# Design review: a nanobody against an HTH AsnC-type protein

The target is an HTH AsnC-type domain-containing protein from Pseudomonadota. The site combines a partly hydrophobic helix face, an exposed strand edge and the loop between them. The binder is a 121-residue nanobody. All structures and outcomes here are model predictions, and none comes from an experiment.

Target sequence: MKLDPVQRTILNLLQKDSTLSTQVLSERVGMSATPCWRRVREMEEAGVIRGYVALVDRHKVGLGTCVWVRVKLKRHGADVLERFEREVKGCEQVVECYEVLGETDCLLKLYLPNLEALSVFMHDFLLKIPEIDVTHSAVALREIKNETALPL

Starting nanobody: QVQLVESGGGLVQAGGSLRLSCAASGFTISNSWSHWYRQAPGKEREWVAAISGSGSITHYADSVKGRFTISRDNAKNTVYLQMNSLKPEDTAVYYCNVVKKLGEFSYRNYWGQGTQVTVSS

In silico complex, binder last:
Amino acid sequence: MKLDPVQRTILNLLQKDSTLSTQVLSERVGMSATPCWRRVREMEEAGVIRGYVALVDRHKVGLGTCVWVRVKLKRHGADVLERFEREVKGCEQVVECYEVLGETDCLLKLYLPNLEALSVFMHDFLLKIPEIDVTHSAVALREIKNETALPL
Amino acid sequence: QVQLVESGGGLVQAGGSLRLSCAASGFTISNSWSHWYRQAPGKEREWVAAISGSGSITHYADSVKGRFTISRDNAKNTVYLQMNSLKPEDTAVYYCNVVKKLGEFSYRNYWGQGTQVTVSS
Repeated sequence: MKLDPVQRTILNLLQKDSTLSTQVLSERVGMSATPCWRRVREMEEAGVIRGYVALVDRHKVGLGTCVWVRVKLKRHGADVLERFEREVKGCEQVVECYEVLGETDCLLKLYLPNLEALSVFMHDFLLKIPEIDVTHSAVALREIKNETALPL
Repeated sequence: QVQLVESGGGLVQAGGSLRLSCAASGFTISNSWSHWYRQAPGKEREWVAAISGSGSITHYADSVKGRFTISRDNAKNTVYLQMNSLKPEDTAVYYCNVVKKLGEFSYRNYWGQGTQVTVSS
């Protein structure tokens, strides 16, 4: 779907504050409420707006340790990836997993309470997956930037 | 060349015994935790036993306690699994696993290719 300038403005507003009413949105983009509502509905129906969620402060809920894990898998073809994917999809501690280009096969992002929990996760879950060859972990020391808004 | 090679599997009658060996080459396992896992047809791979690098600490799954003994000979760079009082439900491919630390929270996972154990009733 190609976005017009009004749709881009609406998306930028909603990406910063999704509690804005259609009335407030329409006033800010300079249109009446009905066509504004239709523009939002069109983006929802097209899947441009995928949904609405609360953003949680990870430190306040005891998940202050952020870890990136680079994983190299043994070469076994497509069924290796399928088994690995199933294990990762079933693991709540893994919040992101990407197949990536380069020497590393997958990149995982974890939120954990502390480094002891990372050790437990590595030994009790990740390293037990037989397709895992090598792991390298990078523990985040300081969050410099973490934005959910896409640059439109 | 780094590898783990299991041996000692085979066909045995219920109540019998087998001793599995896992020989490591290309690296030293004396400072690494070693494990035995098994996978029966149509089932998930399950943990069986663990041994510390020195051999001073061992752990066992409840299903094998009292029947299986994990041990190591660091001079031969080898881990063993003595399996006694074998039952048909012990039938599986047995895998050796060594987890080598590469750095802080960074690991290399070594698995053998497995050895078949079949326990007939």

Numbering runs sequentially along each chain and follows no antibody scheme. At the start, the nanobody's CDR3 lies along the target strand, making backbone hydrogen bonds with Asp133, Thr135 and Ser137. Binder Phe105 and Tyr107 face the helix, while framework Arg45 and Trp111 rest against target Pro130. Each round makes substitutions in the parent, the best design so far.

## Round 1: L102Y, F105R, Y107V

This round looks at L102Y, F105R and Y107V, and the predicted call is sharply reduced binding. In the parent, Phe105 sits against target Leu115, Leu118 and Ser119, while Tyr107 covers target Met122, His123 and Leu127 and hydrogen-bonds to His123. Binder Leu102 only grazes the strand.

The variant has no reliable pose. Removing both rings from the helix is a plausible cause, though the substitutions cannot be separated here.

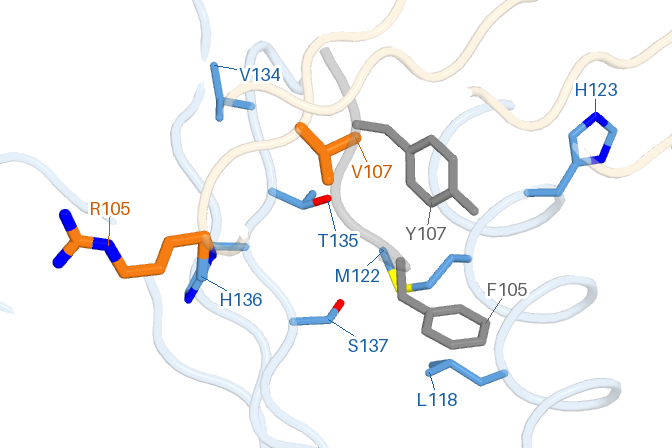
Y107V and F105R near target Leu118, Met122 and His123, with old side chains gray, new ones orange and target residues blue. Here and below, any dashes link polar atoms that lie close in one sampled model; the text counts only contacts that most of the models share.

## Round 2: L102T, E104I, Y107V

The binder with L102T, E104I and Y107V is a far weaker predicted hit than the parent. Binder Leu102 and Glu104 have little target contact to lose. Phe105 is retained, yet the model again cannot place the nanobody with confidence. Suspicion falls on Y107V, since a short, branched valine cannot span the surface a tyrosine covers.

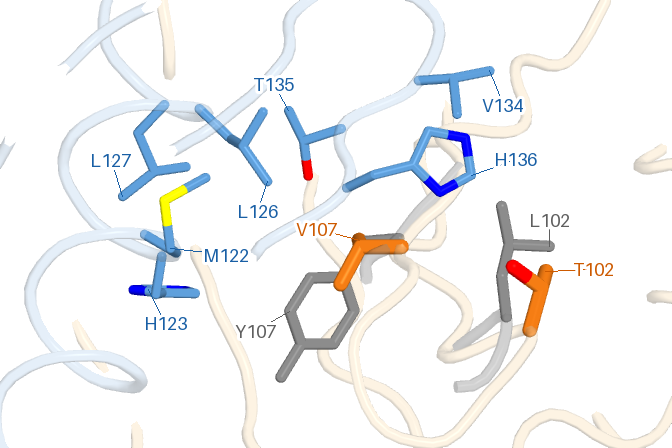
Y107V and L102T with target Met122, His123, Leu127, Val134 and His136.

## Round 3: V99W, F105D, Y107R

Per the model, combining V99W, F105D and Y107R probably lowers affinity for the target. Both helix-facing rings become charged residues, and a bulky tryptophan replaces a valine that just brushes target Leu127. Burying charge against leucine and methionine is generally costly, but with no dependable pose that explanation remains an inference.

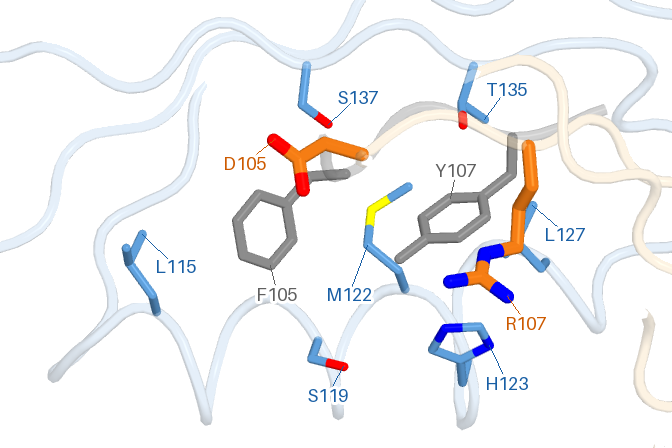
Y107R and F105D laid onto the parent's pose, with target Leu115, Ser119, Met122, His123 and Leu127.

## Round 4: E104R, Y107S, R108D

Against the parent, E104R, Y107S and R108D are predicted to leave the nanobody a much poorer binder. The parent's Arg108 forms a salt bridge with target Asp133 and leans on Val134, so aspartate would bring like charges together. Serine at binder position 107 also gives up the ring. Either could contribute, and no convincing complex emerges to distinguish them.

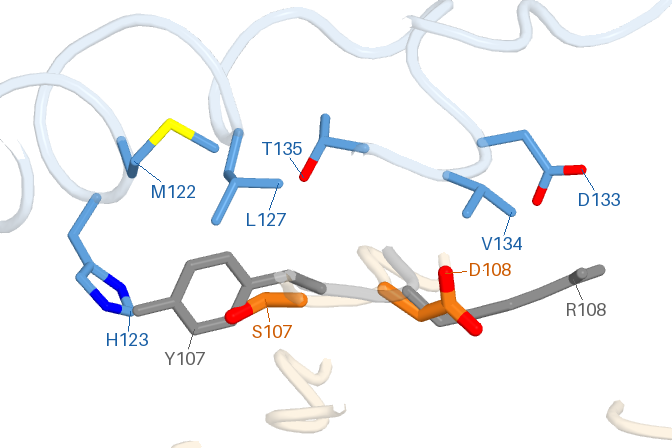
Y107S and R108D laid onto the parent's pose, with target Met122, His123, Asp133 and Val134.

## Round 5: S34T, K101Q, N109Q

For S34T, K101Q and N109Q, the predicted call is enhanced binding. Binder positions 34 and 101 make no lasting target contact before or after. Asn109 hydrogen-bonds to the backbone of target Leu127, whereas Gln109 bonds to the backbones of target Ile129 and Ile132, still touching Leu127 and pairing with Asp133. Its own backbone also gains a bond to target Lys74.

Elsewhere, binder Glu44 gains a salt bridge with target Arg86, and binder Val99 and Trp111 settle against target Leu127 and Lys74, respectively. Glutamine's extra reach into the loop may explain the gain, although it is not tested alone. All three substitutions carry forward.

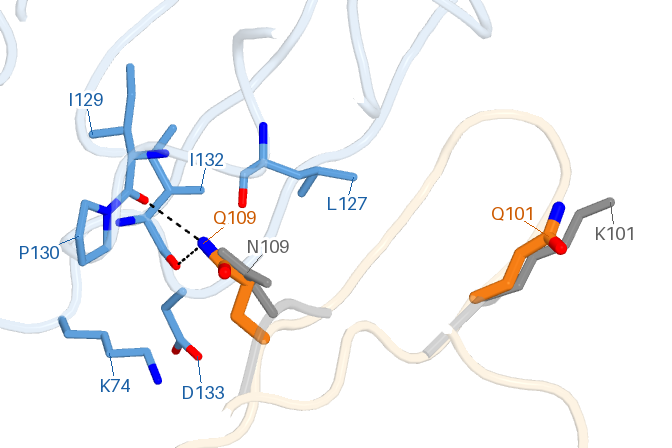
N109Q and K101Q with target Lys74, Leu127, Ile129, Ile132 and Asp133.

## Round 6: Y107H

With Y107H, the binder is modelled as a weaker hit than the parent. Histidine keeps the backbone pairing with target Thr135 and the contact with Leu127, but loses the packing against target Met122 and His123 and the hydrogen bond to His123. Neighbouring binder residues also lose their hydrogen bonds to target Ser137. The smaller, more polar ring appears unable to fill the space against the helix.

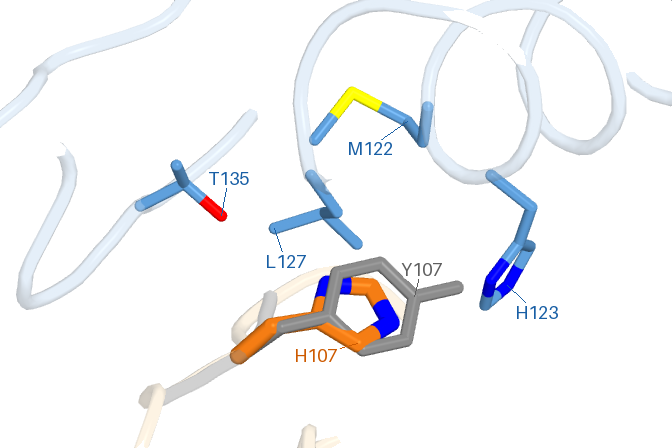
Y107H with target Met122, His123, Leu127 and Thr135.

## Round 7: Y107V

Per the model, Y107V alone probably lowers affinity by a wide margin. Tyrosine links the target's helix to its strand at Thr135, and with valine no trustworthy pose remains. Hydrophobic character without the reach seems insufficient. This substitution could by itself account for rounds 1 and 2, though that does not show their other changes to be harmless.

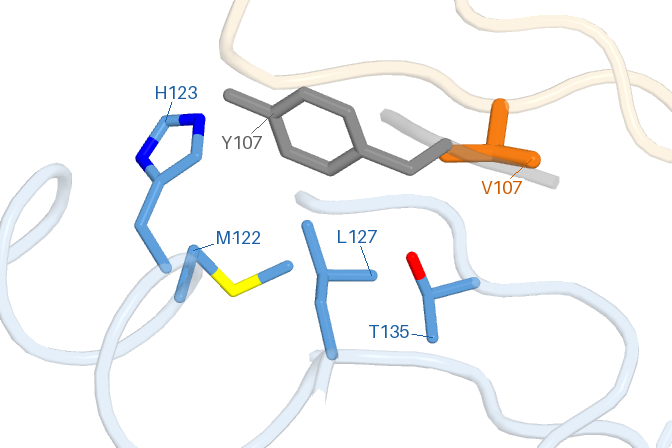
Y107V with target Met122, His123, Leu127 and Thr135.

## Round 8: W33S, S106Q, Y107Q

W33S, S106Q and Y107Q are predicted to make a much poorer binder than the parent. The parent's Ser106 touches target His136 and hydrogen-bonds to the Ser137 backbone, while its Trp33 only skims target His123. The variant's placement is uncertain. Glutamine at 107 can form hydrogen bonds but has no broad nonpolar face, which may be enough to explain the loss.

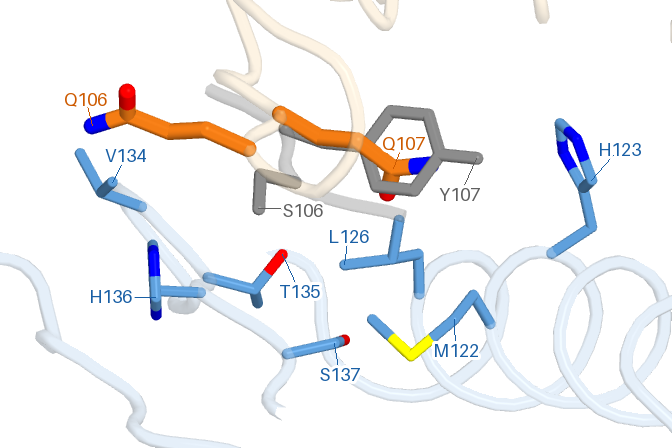
Y107Q and S106Q with target Met122, His123, His136 and Ser137.

## Round 9: L102F, Y107R, Y110D

This round looks at L102F, Y107R and Y110D, and the prediction is reduced binding. Binder Phe102 lies against target Val134 and His136 more fully than leucine does, and Asp110 gives up a marginal contact with target Lys74. Arg107 keeps the strand pairing and reaches target Met122 and Leu126, but leaves His123 and Leu127.

Binder Trp33, His35 and Tyr37 pick up helix contacts, while Phe105 comes away from target Leu115 and Leu118. The new contacts apparently do not make up for those lost at 105 and 107.

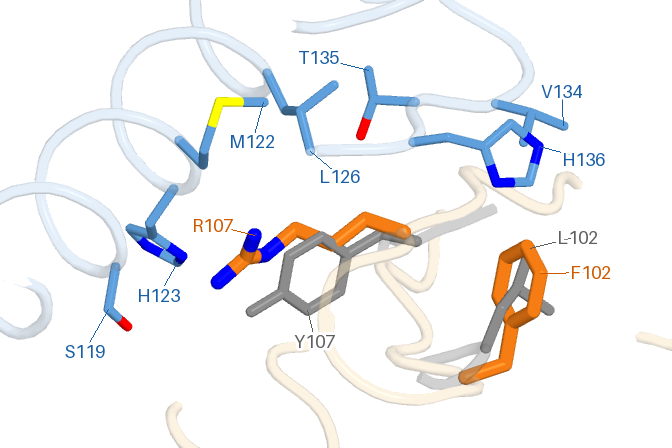
Y107R and L102F with target Met122, His123, Leu126, Val134 and His136.

## Round 10: I29F, E104P, R108K

The binder with I29F, E104P and R108K is a stronger predicted hit than the parent. In this parent, Arg108 touches target Val134 but lacks the starting design's salt bridge to target Asp133. Lys108 makes both contacts.

Binder position 29 has no steady target contact either way, and Pro104, like the glutamate it replaces, hardly meets target Ser137. The restored charge pair may help, as may proline's stiffening of CDR3, but neither is isolated. All three substitutions join the parent.

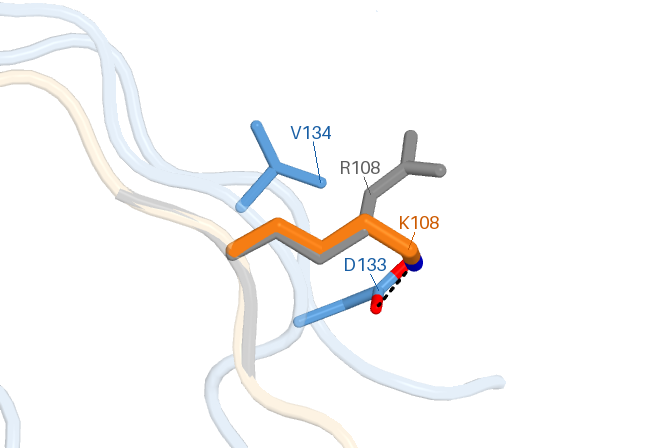
R108K with target Asp133 and Val134.

## Round 11: F105V, S106L, Y107R

According to the model, F105V, S106L and Y107R together probably lower affinity greatly. They remove both rings from the target helix, along with the serine hydroxyl that bonds to the backbone of target Ser137. The model finds no settled binding mode, plausibly because three consecutive points of attachment change at once.

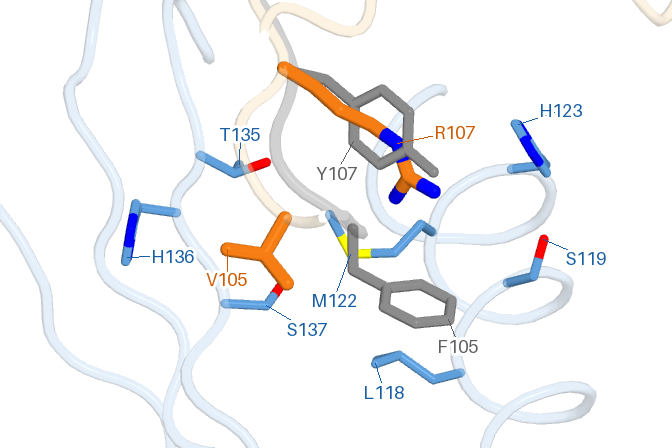
Y107R and F105V with target Leu118, Ser119, Met122 and His123.

## Round 12: F105S

Against the parent, F105S is predicted to leave the nanobody a poorer binder. Ser105 hydrogen-bonds to target Ser137 through both backbone and side chain, but abandons target Leu115, Leu118 and Ser119. Binder Ser106 switches its hydrogen bond from target Ser137 to His136. This single substitution suggests that polar bonds to the strand cannot replace a ring covering the helix leucines.

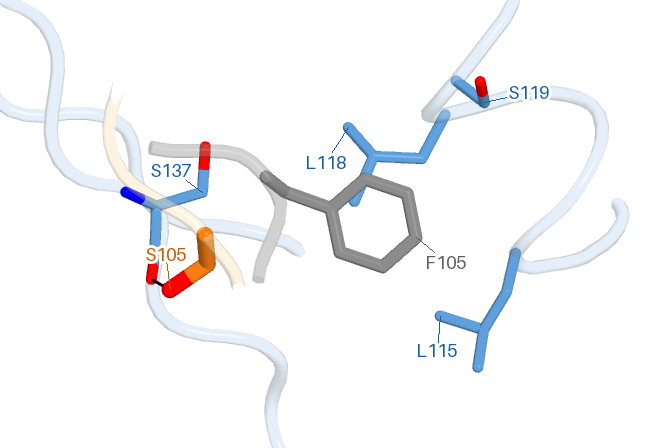
F105S with target Leu115, Leu118, Ser119 and Ser137.

## Round 13: Q109K

For Q109K, the predicted call is enhanced binding. In the current parent, Gln109 hydrogen-bonds to the backbones of target Leu127, Ile129 and Ile132. Lysine keeps the first two bonds and the pairing with target Asp133, and trades the Ile132 bond for packing. Binder Trp33 now rests on target His123, and binder Tyr37 engages target Pro130 and the Leu127 backbone.

Lysine probably suits this loop because its amine can donate to backbone carbonyls while its hydrocarbon stem lies along nonpolar side chains. The substitution carries forward.

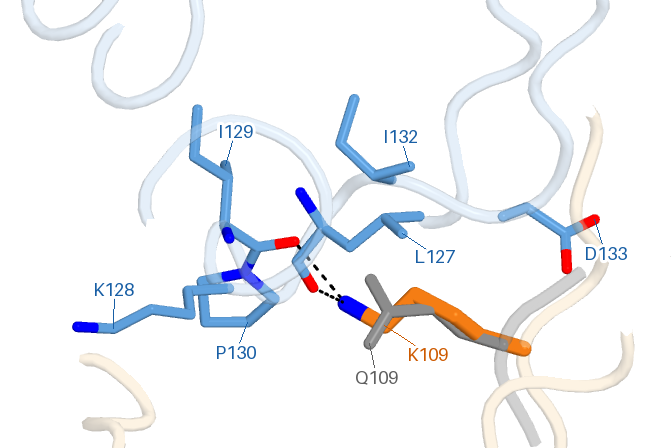
Q109K with target Leu127, Ile129, Pro130, Ile132 and Asp133.

## Round 14: H35Q, F105V, K109V

With H35Q, F105V and K109V, the binder is computed to be a far weaker hit than the parent. Binder His35 has only a glancing contact with target Lys128, so the valines are likelier causes: one shortens the reach to the helix leucines, and the other removes the amine that bonds to the loop. Even with Tyr107 intact, no reliable pose is found.

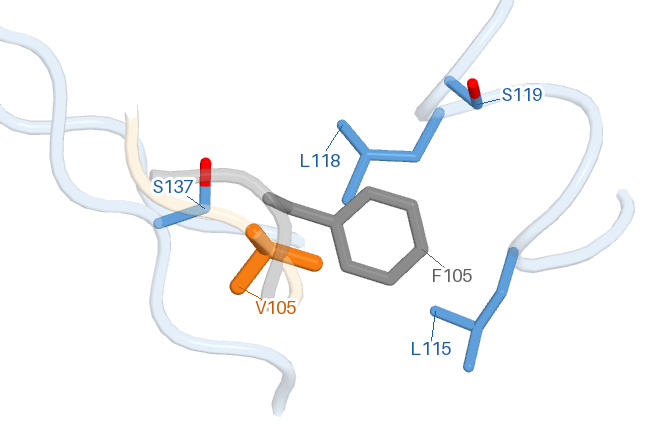
F105V with target Leu115, Leu118, Ser119 and Ser137.

## Round 15: W33Y, F105Q, Y107N

Per the model, W33Y, F105Q and Y107N probably cause a large drop in affinity. Binder Tyr33 preserves the contact with target His123. Gln105 and Asn107 pair with the backbones of target Ser137 and Thr135, but of the helix residues the two rings cover, they retain only Leu127. Strand pairing thus survives, yet seems inadequate without the aromatic packing.

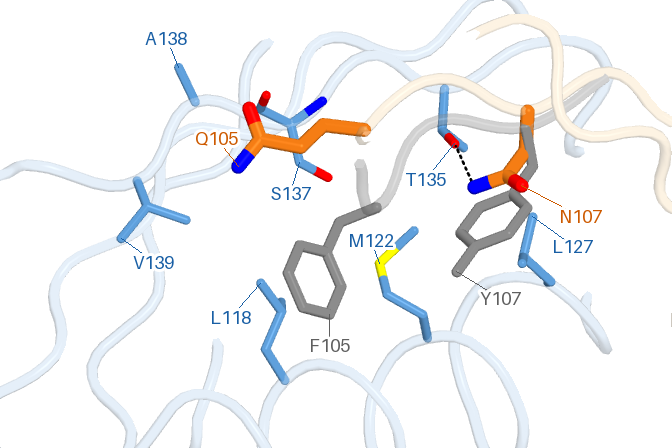
Y107N and F105Q with target Leu118, Met122, Leu127, Thr135 and Ser137.

## Round 16: H35D, S106D, Y107R

Relative to the parent, H35D, S106D and Y107R are expected to give a much poorer binder. Arg107 holds target Leu127 and Thr135 but loses Met122 and His123. Asp106 bonds to target His136 in place of Ser137, and binder Phe105 shifts from target Leu115 toward Ser137 and Val139.

Asp35 finds no salt bridge with nearby target Lys128, which also loses its packing with binder Tyr37 and Trp47. A weaker hold on the helix is the likely explanation.

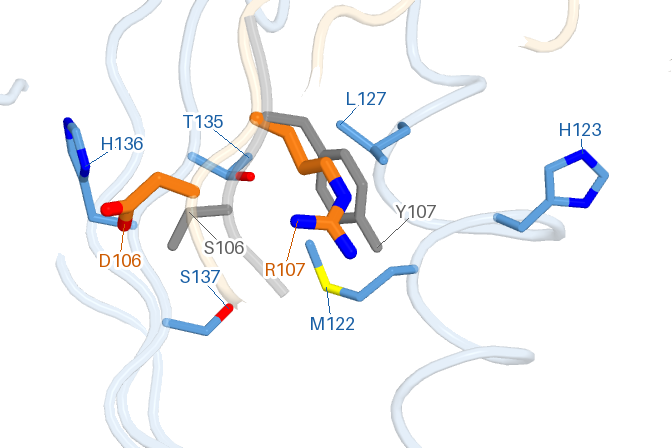
Y107R and S106D with target Met122, His123, Leu127, His136 and Ser137.

## Round 17: L102I

This round looks at L102I, and the predicted call is essentially unchanged binding. Leucine brushes target Val134 and His136, while isoleucine sits more firmly on His136. Exchanging similar side chains at the edge of the interface seems to matter little. The parent keeps Leu102.

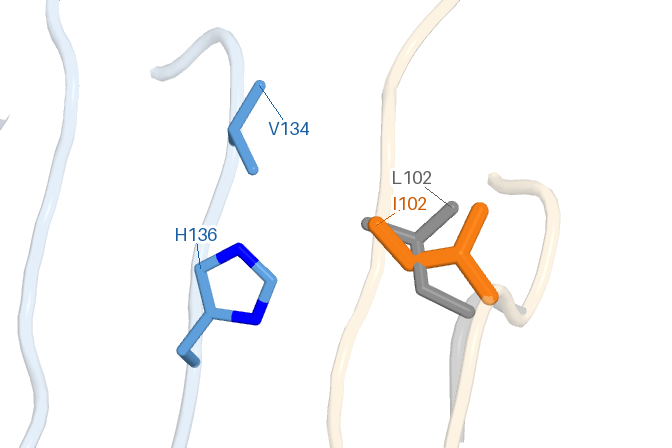
L102I with target Val134 and His136.

## Round 18: F29S, S106V, Y107F

The binder with F29S, S106V and Y107F is a weaker predicted hit than the parent. Position 29 still has no steady target contact. Val106 touches target His136 but loses serine's bond to Ser137. Phe107 keeps target Leu127 and Thr135 while losing Met122 and His123, and binder Phe105 slides from target Leu115 and Leu118 toward Val139.

The hydroxyls at 106 and 107 may help hold both rings against the helix, although this round cannot divide the effect among its substitutions.

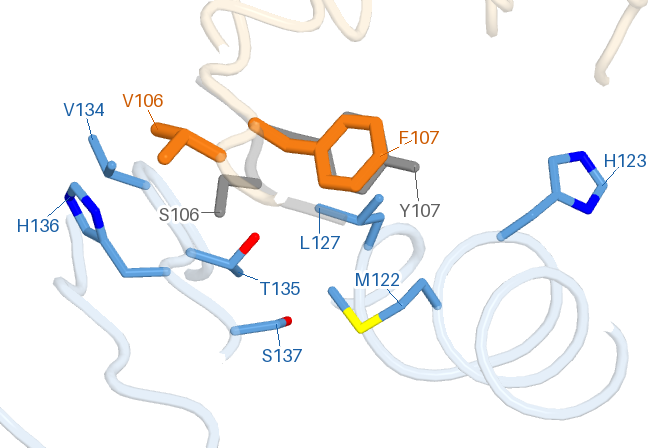
Y107F and S106V with target Met122, His123, Leu127, His136 and Ser137.

## The best design

The design from round 13 is the best overall and is predicted to bind far better than the start. It carries I29F, S34T, K101Q, E104P, R108K and N109K, the last reached by way of glutamine.

Final nanobody: QVQLVESGGGLVQAGGSLRLSCAASGFTFSNSWTHWYRQAPGKEREWVAAISGSGSITHYADSVKGRFTISRDNAKNTVYLQMNSLKPEDTAVYYCNVVKQLGPFSYKKYWGQGTQVTVSS

Its confidently modelled interface extends beyond CDR3 into the framework. Binder Glu44 forms salt bridges with target Arg83 and Arg86, binder Arg45 and Trp111 meet target His76 and Pro130, and binder Tyr37 and Trp47 lie against target Lys128.

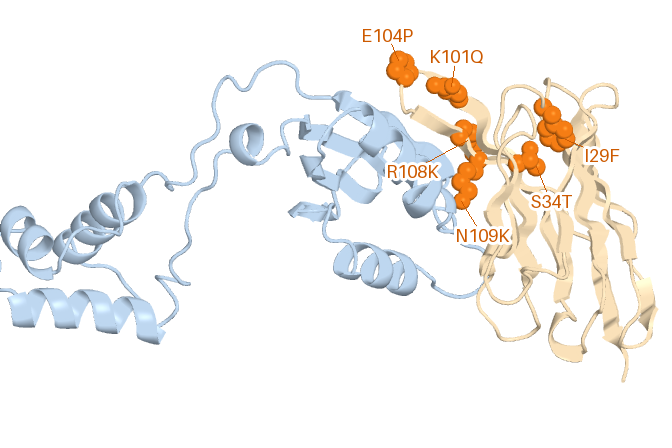
The final complex, with the target pale blue, the binder pale orange and side chains that differ from the start as orange spheres.

## What this target wants from a binder

The predictions favor a CDR3 that pairs with the target strand from Asp133 to Ser137 while laying two aromatic rings on the adjacent helix. Binder Phe105 covers target Leu115 and Leu118, and binder Tyr107 spans target Met122, His123 and Leu127. At binder position 109, they favor a long hydrogen-bond donor that reaches the loop backbone, with lysine ahead of glutamine. Single substitutions support all three preferences.

Evidence for serine at binder position 106, lysine at 108 opposite target Asp133, and proline at 104 comes only from combined changes. Position 102 accepts isoleucine without a predicted gain, and the framework contacts remain untested by substitution.

The predictions argue against small, polar or charged replacements for either ring, and even phenylalanine at 107 has no support in the one combination tried. Extra contacts along the strand are not expected to repay a lost hold on the helix.